# Designing an antibody Fv against a PIN domain-containing protein

The target is a PIN domain-containing protein from the Terrabacteria group: MPAKVVDASVLGAIVFREPRAAEAVALLQDSDLYAPELMAYELSHIAQKKSILFPSQFNAFQLALEAAMSMDIRWRDARHPAVLRLALETGLTTYDACYLYLSRLLGAELATFDERLLRAT

The starting Fv, numbered sequentially along each chain (H: heavy, L: light; target residues unprefixed), is: VH: QVQLVQSGAEVKKPGASVKVSCKASGYTYTFIIINWVRQATGQGLEWMGGMNLNSGVAGYAQKFQGRVTMTTNTAISTAYMELSSLRSEDTAVYYCVRDYRTFFGKSFSFYIGPWGQGTLVTVSS VL: QSVLTQPPSASGTPGQRVTISCSGSSSNIGAFGASWYQQLPGTAPKLLIYSNNKRPSGVPDRFSGSKSGTSASLAIGGLQSEDEADYYCAAAGNSPSEGWVFGGGTRLTVL

A model of the two together, with the target as the first chain:
């Protein structure tokens, strides 16, 4: 199965059932999914923002986040000095650069909806 | 295999509450979501809400918000659905069913099952 | 009114092939696929097909499913008298608070 590094923009679309969910499923179907642990915090942040905007749906967002955390994601550590160097070379933040770093390290396609991250691949 | 066993049939008067239990067994997962779906006689299926058995977090269909409460007793792997302010149109078979919104086997699969045997709740004056 | 649209009835004779349609939208079947359930009289629904076309263990291979865009189809080949039942399609809804959406059901009669 092909390896893919996934970010919160793509996985969040699926688990929170956003308008781009169908596109996100197509990107990730039949793939081994890799992510830095940062993605878990980014998904939690997405759930927080949605809960502030739609407080009556808080429990539904919490269930979605719990489902995401139960997924078979291959979490990988980033080498932070290498991520810093990559961020300086690309002009990305270190938060975005860790995804690109992992994509290059594994030779895996980067699944993202973020335009800056897509341009750097 | 996951098996779901529900409590027995109930007869209630309008304005009362009913609490249906659903005992889950035959699983080794630390994560399982149970849904409640009802079916009035001769009618279709209607989703009421779902909950994580481990965390006790429950989300409800908007139609039932304010009237339904879903809880767990994790020690005995049992989910509960309580429906208050009962009306005659609440007469239905109430099913618990496992929610398979997990992404096992590196495929995205969305389905429900297995189902409990159902609990008939009759609301009559 | 059901969110997914099925014909209310279907019929066939033993040995025939019958199909049951299910019409949804890009935000349910289109995004998340479809599953199919058989309900025999007086019993709980039973999963027949998941992920559009996959059969769980114990379901005969004469049951098959497909998806085209936002629509799904269940096919029953080699029709048998025990196939007389109600059939429901289902999909994940377009938000966490919508959970699951169902078709209205199709009553299959075996003549």
């Amino acid at each position: 199965m092909p390896a893919k590094v996934v970010d919160a923009s793509v996985l969040g679309a699926i688990v929170f059932r956003e308008p781009r969910a169908a596109e996100a499923v197509a990107l990730l179907q039949d793939s081994d999914l890799y992510a830095p642990e940062l993605m878990a915090y980014e998904l939690s942040h997405i759930a927080q923002k949605k809960s502030i905007l739609f407080p009556s749906q808080f429990n539904a967002f919490q269930l979605a986040l719990e489902a995401a955390m139960s997924m078979d994601i291959r979490w990988r550590d980033a080498r932070h000095p290498a991520v810093l160097r990559l961020a300086l070379e690309t002009g990305l933040t270190t938060y975005d650069a860790c995804y690109l770093y992992l994509s290059r390290l594994l030779g895996a396609e980067l699944a993202t909806f973020d335009e800056r991250l897509l341009r750097a691949t | 295999q996951v098996q779901l066993v529900q409590s027995g049939a109930e007869v209630k008067k309008p304005g009362a509450s009913v609490k249906v239990s659903c005992k889950a067994s035959g699983y080794t997962y630390t994560f399982i979501i149970i849904n409640w779906v009802r079916q009035a006689t001769g009618q279709g299926l209607e989703w009421m809400g779902g909950m994580n058995l481990n965390s006790g977090v429950a989300g409800y269909a908007q139609k039932f918000q304010g009237r339904v409460t879903m809880t767990t007793n994790t020690a005995i792997s049992t989910a509960y659905m309580e429906l208050s302010s009962l009306r005659s149109e609440d007469t239905a078979v109430y099913y618990c069913v496992r929610d398979y919104r997990t992404f096992f086997g590196k495929s995205f699969s969305f389905y429900i099952g297995p189902w409990g045997q159902g609990t008939l709740v009759t609301v009559s004056s | 009114q059901s969110v997914l649209t099925q014909p209310p009835s279907a019929s066939g004779t033993p040995g025939q092939r019958v199909t049951i349609s299910c019409s949804g939208s890009s935000s349910n079947i289109g995004a998340f696929g479809a599953s199919w359930y058989q309900q025999l009289p007086g019993t709980a629904p039973k999963l027949l097909i998941y992920s559009n076309n996959k059969r769980p263990s114990g379901v005969p291979d004469r049951f098959s499913g497909s998806k085209s865009g936002t629509s799904a189809s269940l096919a029953i080949g080699g029709l048998q008298s025990e196939d007389e039942a109600d059939y429901y399609c289902a999909a994940a809804g377009n938000s966490p608070s919508e959970g699951w959406v169902f078709g209205g059901g199709t009553r299959l009669t075996v003549l």

All structures here are predicted, and every effect on binding is judged by computation rather than measured.

## The light-chain loops around Arg17

The first mutant combines L:A31L with L:S97I and ranks level with the starting design, which remains the reference. L:Leu31 keeps the alanine's contact with Ala21 but exchanges Ala22 for Pro19, while L:Ile97 rests against Gln57 as the serine did. The larger side chains seem to redistribute contact without extending it.

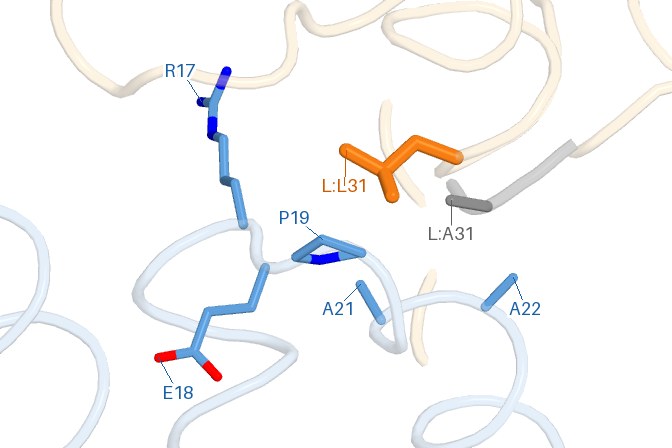
L:A31L near Pro19, Ala21 and Ala22, with the old side chain in gray, the new one in orange and target residues in blue. Only one of the repeated predictions is pictured each time, with dashes for its possible hydrogen bonds; a bond that most other predictions lack is treated as absent in the text.

With L:A92L and L:P96L, the modelled interface improves, and this mutant becomes the reference. L:Ala92 only grazed Arg17, whereas the leucine lies against it. L:Leu96 retains Arg17 and Ala60, gives up Phe16 and reaches Phe61 and Ala64. The added nonpolar packing probably outweighs a lost hydrogen bond from the L:Gly99 backbone to Arg17, although neither leucine can be credited separately.

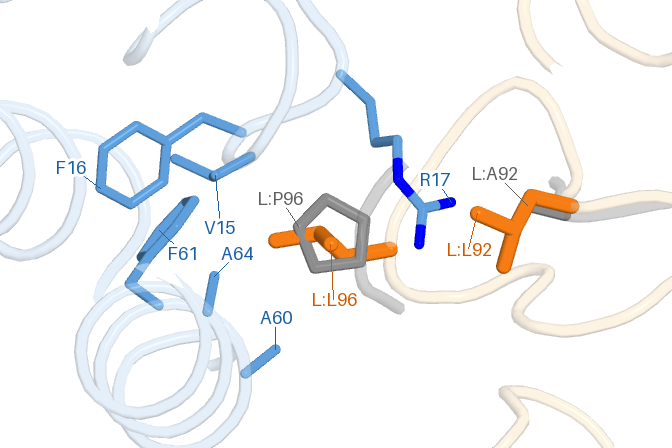
L:P96L and L:A92L with Arg17, Ala60, Phe61 and Ala64.

Pairing H:F103Q with L:L96Y is predicted to be harmless but no help, so the reference stands. H:Gln103 replaces packing against Met71 and Asp72 with a hydrogen bond to the Asp72 backbone. L:Tyr96 bonds to the Val15 backbone but loses Phe61. Both sites trade packing for polar contact, apparently at little net cost.

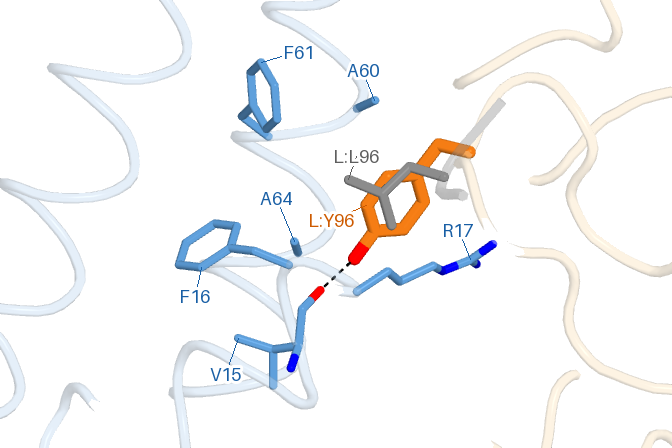
L:L96Y among Val15, Arg17, Ala60, Phe61 and Ala64.

The mutant carrying H:V57G and L:L96Q is predicted to bind much more weakly and is discarded. H:Val57 covered Asn59, Gln62, Leu63 and Glu66, a helical surface that glycine can hardly reach. L:Gln96 bonds to the Val15 backbone but loses Ala64. Stripping nonpolar side chains from two places along this helix is a plausible cause.

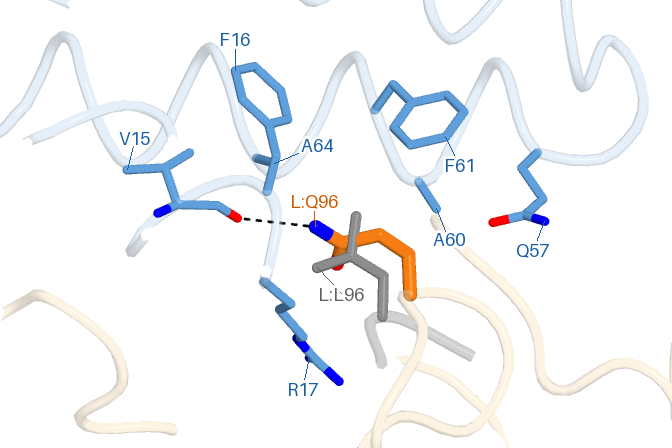
L:L96Q with Val15, Arg17, Ala60, Phe61 and Ala64.

## The heavy-chain loops

H:S55R together with H:F108R ranks far lower and is not kept. The mutant cannot be placed reliably on the target, so its contacts are unknown. In the reference, H:Ser55 hydrogen-bonds to Glu66, and H:Phe108 sits among Ile14, Leu28, Gln29, Leu33 and Met71. A long, charged arginine could disrupt either the short polar link or the largely hydrophobic patch.

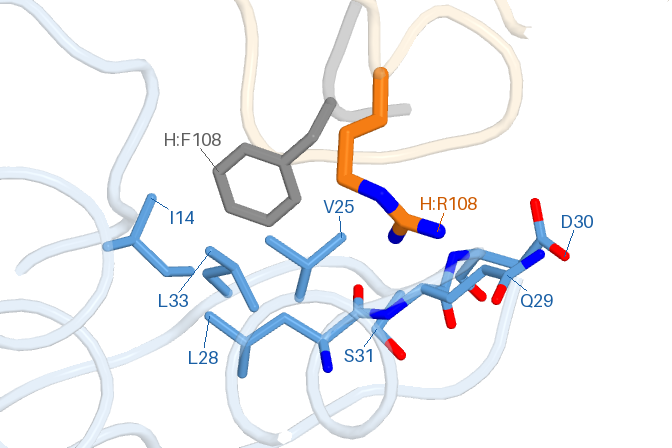
H:F108R with Ile14, Val25, Leu28, Gln29 and Leu33.

H:F31T and H:F110M leave the ranking about where it was, and the reference is retained. Threonine touches Ser70 as H:Phe31 did, while H:Phe110 had only a marginal contact with Ile14 to lose. Elsewhere, a salt bridge from H:Lys106 to Asp32 disappears and one from L:Lys54 to Asp30 forms. Neither ring appears essential here.

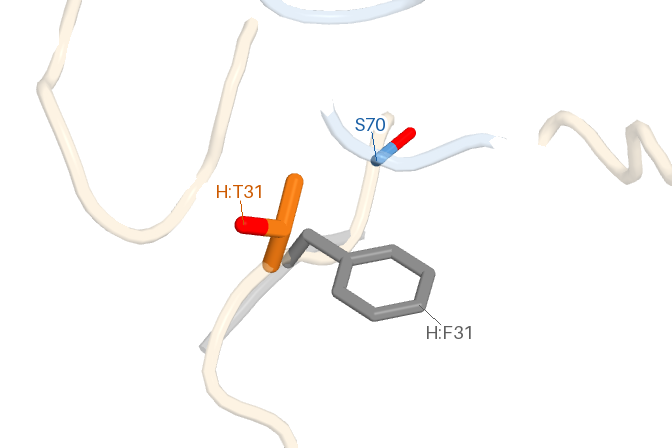
H:F31T beside Ser70.

## CDR-L1, CDR-L3 and CDR-H2

When H:I33V, L:G30D and L:A31I are introduced, the modelled interface deteriorates, and the changes are dropped. H:Val33 and L:Asp30 lose their predecessors' faint contacts with Ala67 and Ala22, respectively, while L:Ile31 touches Ala21 as well as Ala22. These small differences do not explain the decline.

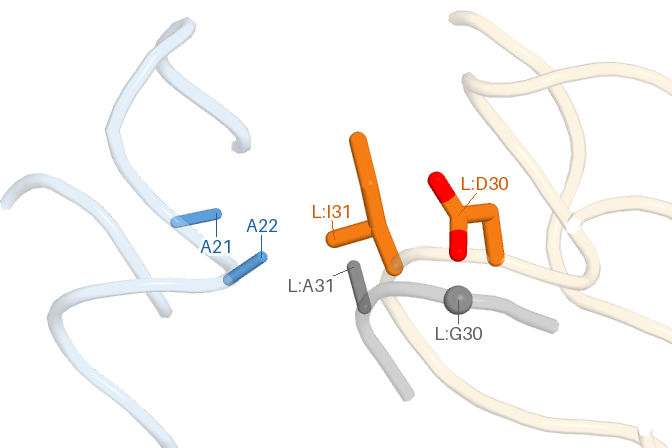
L:A31I and L:G30D next to Ala21 and Ala22.

A mutant with L:G30K and L:G93L is expected to bind about as well as the reference and does not replace it. L:Lys30, like the glycine, merely brushes Ala22. L:Leu93 preserves the hydrogen bond to Arg17, which comes from its backbone and so needs no particular side chain. New contacts from L:Asn94 to Arg17 and Glu18 may help offset packing lost at Ala22, Ala64 and Glu66.

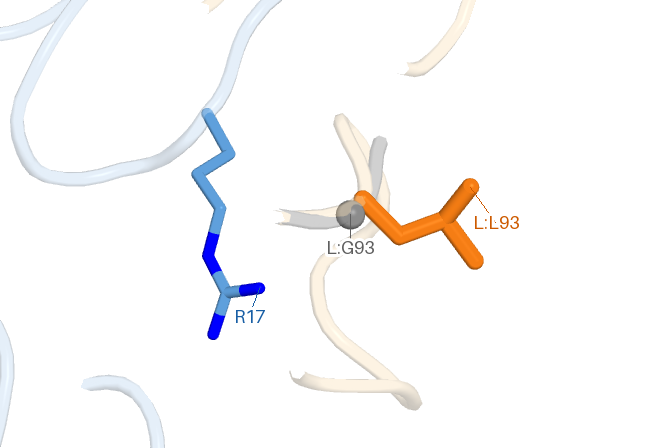
L:G93L beside Arg17.

The combination of H:A58R, L:L92D and L:G93S is predicted to be very harmful and is rejected. L:Asp92 stays against Arg17 and even forms a salt bridge with it, but L:Ser93 loses the backbone hydrogen bond to that residue. H:Arg58 scarcely meets Asn59, much like the alanine. The charge pair may not repay the cost of desolvating aspartate and disturbing the loop, though no single change is isolated.

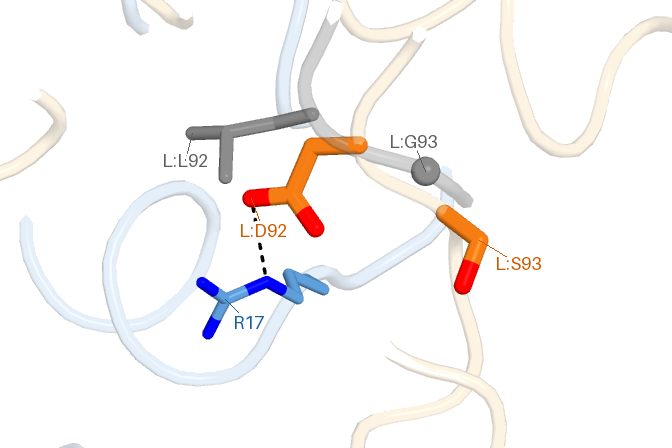
L:L92D and L:G93S around Arg17.

With H:N52Y, H:S107P and L:L92N, the Fv is expected to be a much weaker binder, leaving the reference in place. No dependable binding geometry emerges. The changes remove the side chains that hydrogen-bonded to Glu66 (H:Asn52) and Asp30 (H:Ser107), along with the leucine against Arg17. Tyrosine's bulk, proline's rigidity or asparagine's polarity could each contribute.

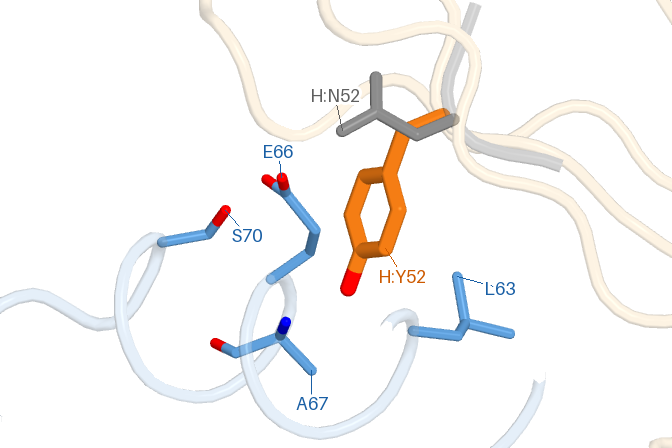
H:N52Y with Leu63, Glu66, Ala67 and Ser70.

## CDR-H3 and the patch around Leu28 and Met71

H:G59P with H:F108Q is predicted to be neutral and is not carried forward. H:Gln108 keeps only Gln29 from the phenylalanine's broad footprint. However, H:Pro59 settles against Asn59, Ala60 and Leu63, where glycine offered almost nothing, and H:Phe103 picks up Ile14. Gains may be masking a loss, so this does not show that H:Phe108 is unimportant.

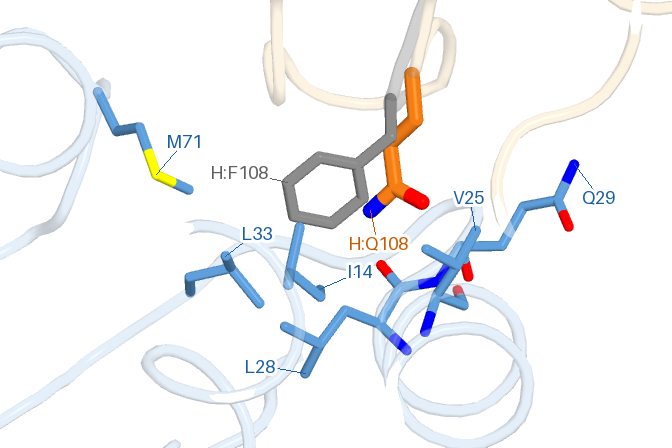
H:F108Q facing Ile14, Leu28, Gln29, Leu33 and Met71.

The mutant bearing H:F103Y, H:K106G and H:G113D is predicted to bind more tightly and becomes the reference. H:Tyr103 hydrogen-bonds to the backbones of Leu28 and Ser31, packs against Leu33 and Met71, and pairs its own backbone with that of Asp72. Tyrosine suits such a site, offering a ring to nonpolar side chains and a hydroxyl to nearby peptide groups.

H:Gly106 gives up the lysine's packing against Met1 and salt bridge with Asp32, but removes a positive charge near Arg74 and makes a backbone hydrogen bond with Asp30. H:Asp113 has no persistent target contact. The tyrosine is an attractive explanation, but the gain belongs to the changes as a group.

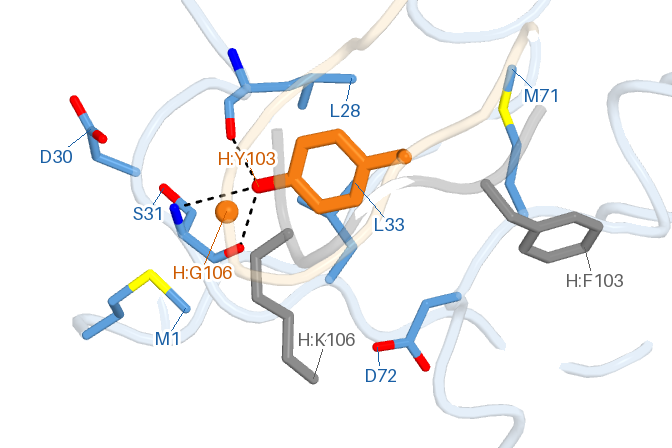
H:F103Y and H:K106G near Leu28, Asp30, Ser31, Met71 and Asp72, with the old binder superimposed on the new pose.

## CDR-H1, CDR-L1 and the neighbouring loops

Adding H:F31W, H:G59L and L:S95R makes no appreciable difference to the ranking, and none is adopted. H:Trp31 keeps Ala67 and Ser70 but loses Glu66. H:Leu59 gains packing against Ala60 and Leu63, while L:Arg95 loses the serine's backbone hydrogen bond to Arg17. These effects may roughly cancel.

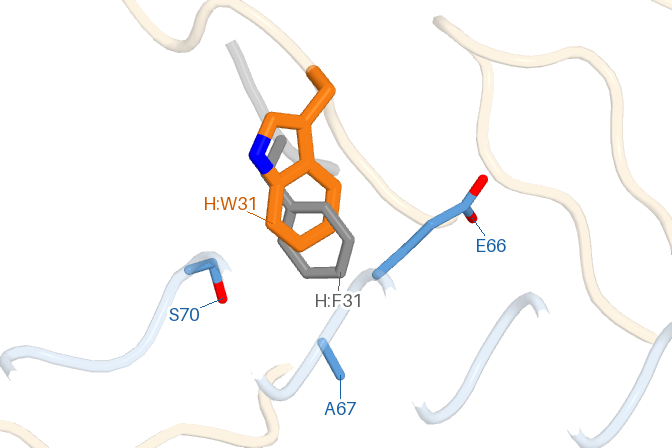
H:F31W alongside Glu66, Ala67 and Ser70.

The modelled interface holds steady with H:F31V and L:F32Y, so the reference is unchanged. H:Val31 no longer reaches Glu66, Ala67 or Ser70. L:Tyr32 preserves the ring's packing against Ile14, Arg17 and Ala21 and adds a hydrogen bond to the Ile14 backbone. A loss on the heavy chain may balance a gain on the light chain.

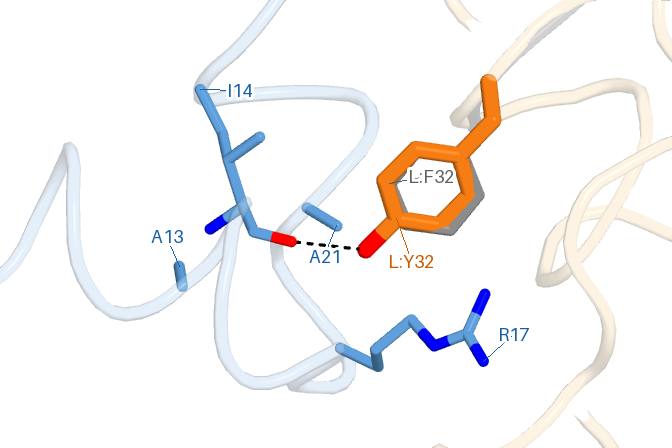
L:F32Y with Ala13, Ile14, Arg17 and Ala21.

H:G106K combined with L:L96G ranks lower and is set aside. The restored lysine regains Met1 and the Asp32 salt bridge while keeping the backbone bond to Asp30. L:Gly96, by contrast, retains almost none of the leucine's packing against Arg17, Ala60, Phe61 and Ala64. That loss is the likelier cause, although a cost from the lysine cannot be excluded.

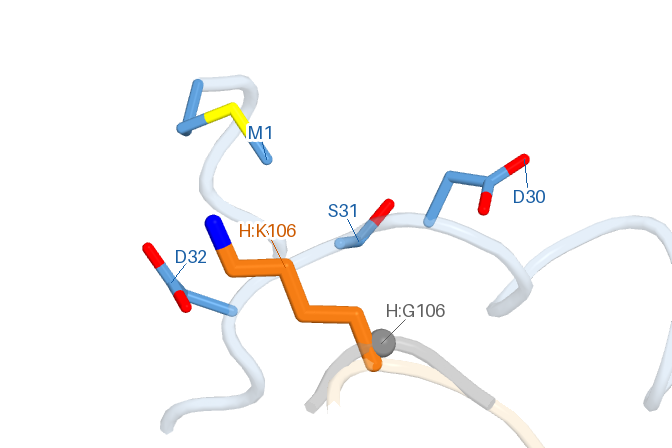
H:G106K near Met1, Asp30, Ser31 and Asp32.

With H:S107T and L:F32Y, the Fv is expected to be a stronger binder and becomes the reference. Neither H:Ser107 nor its replacement holds a stable target contact in this background, while L:Tyr32 again adds its hydrogen bond to the Ile14 backbone without sacrificing packing. That bond plausibly gives a net gain now that H:Phe31 is retained, though threonine might also act through the shape of CDR-H3.

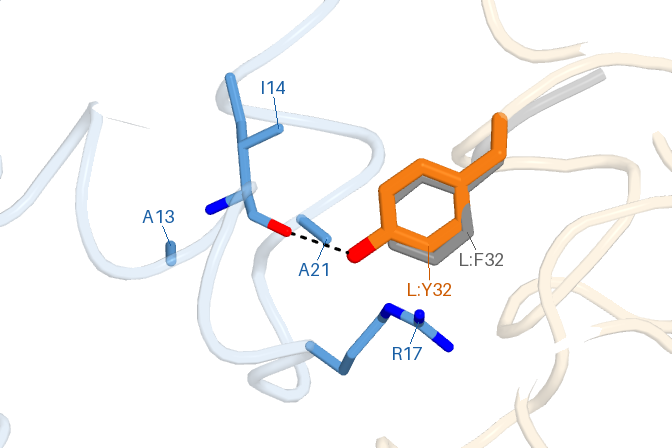
L:F32Y beside Ile14, Arg17 and Ala21.

## The interface as a whole

The best design carries H:F103Y, H:K106G, H:S107T, H:G113D, L:F32Y, L:A92L and L:P96L. It ranks far higher than the start, and its interface is predicted with confidence.

Its sequence is: VH: QVQLVQSGAEVKKPGASVKVSCKASGYTYTFIIINWVRQATGQGLEWMGGMNLNSGVAGYAQKFQGRVTMTTNTAISTAYMELSSLRSEDTAVYYCVRDYRTYFGGTFSFYIDPWGQGTLVTVSS VL: QSVLTQPPSASGTPGQRVTISCSGSSSNIGAYGASWYQQLPGTAPKLLIYSNNKRPSGVPDRFSGSKSGTSASLAIGGLQSEDEADYYCAALGNSLSEGWVFGGGTRLTVL

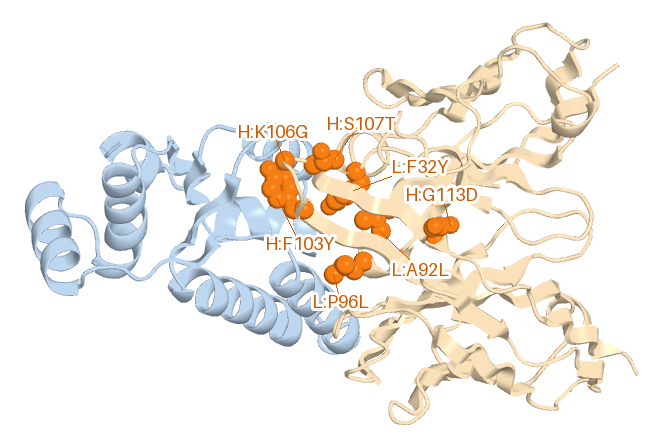
The final complex, with the target in pale blue, the binder in pale orange and side chains that differ from the start as orange spheres.

The predictions favor nonpolar packing supplemented by hydrogen bonds to the target's backbone. Tyrosines supply both, H:Tyr103 at Leu28, Ser31, Leu33 and Met71, and L:Tyr32 at Ile14. H:Phe108 covers the hydrophobic patch formed by Ile14, Val25, Leu28 and Met71, and H:Gly106 suffices for the backbone bond to Asp30. Around Arg17, the preferred arrangement is packing by L:Leu92 and L:Leu96, the latter extending to Ala60, Phe61 and Ala64, with backbone hydrogen bonds from L:Gly93 and L:Ser95. Along the helix bearing Glu66, the models favor keeping the small polar H:Asn52 and H:Ser55 and the nonpolar H:Val57.

Because every mutant carries several changes, the cautions are inferences. The predictions argue against reducing H:Val57 or L:Leu96 to glycine, making L:Leu92 polar even to gain a salt bridge, and putting bulky residues in place of the partners of Glu66. Arginine in place of H:Phe108 and proline just before it are also suspect. Enlarging side chains at L:Gly30, L:Ala31 or H:Phe31 brings no predicted benefit in the combinations tried.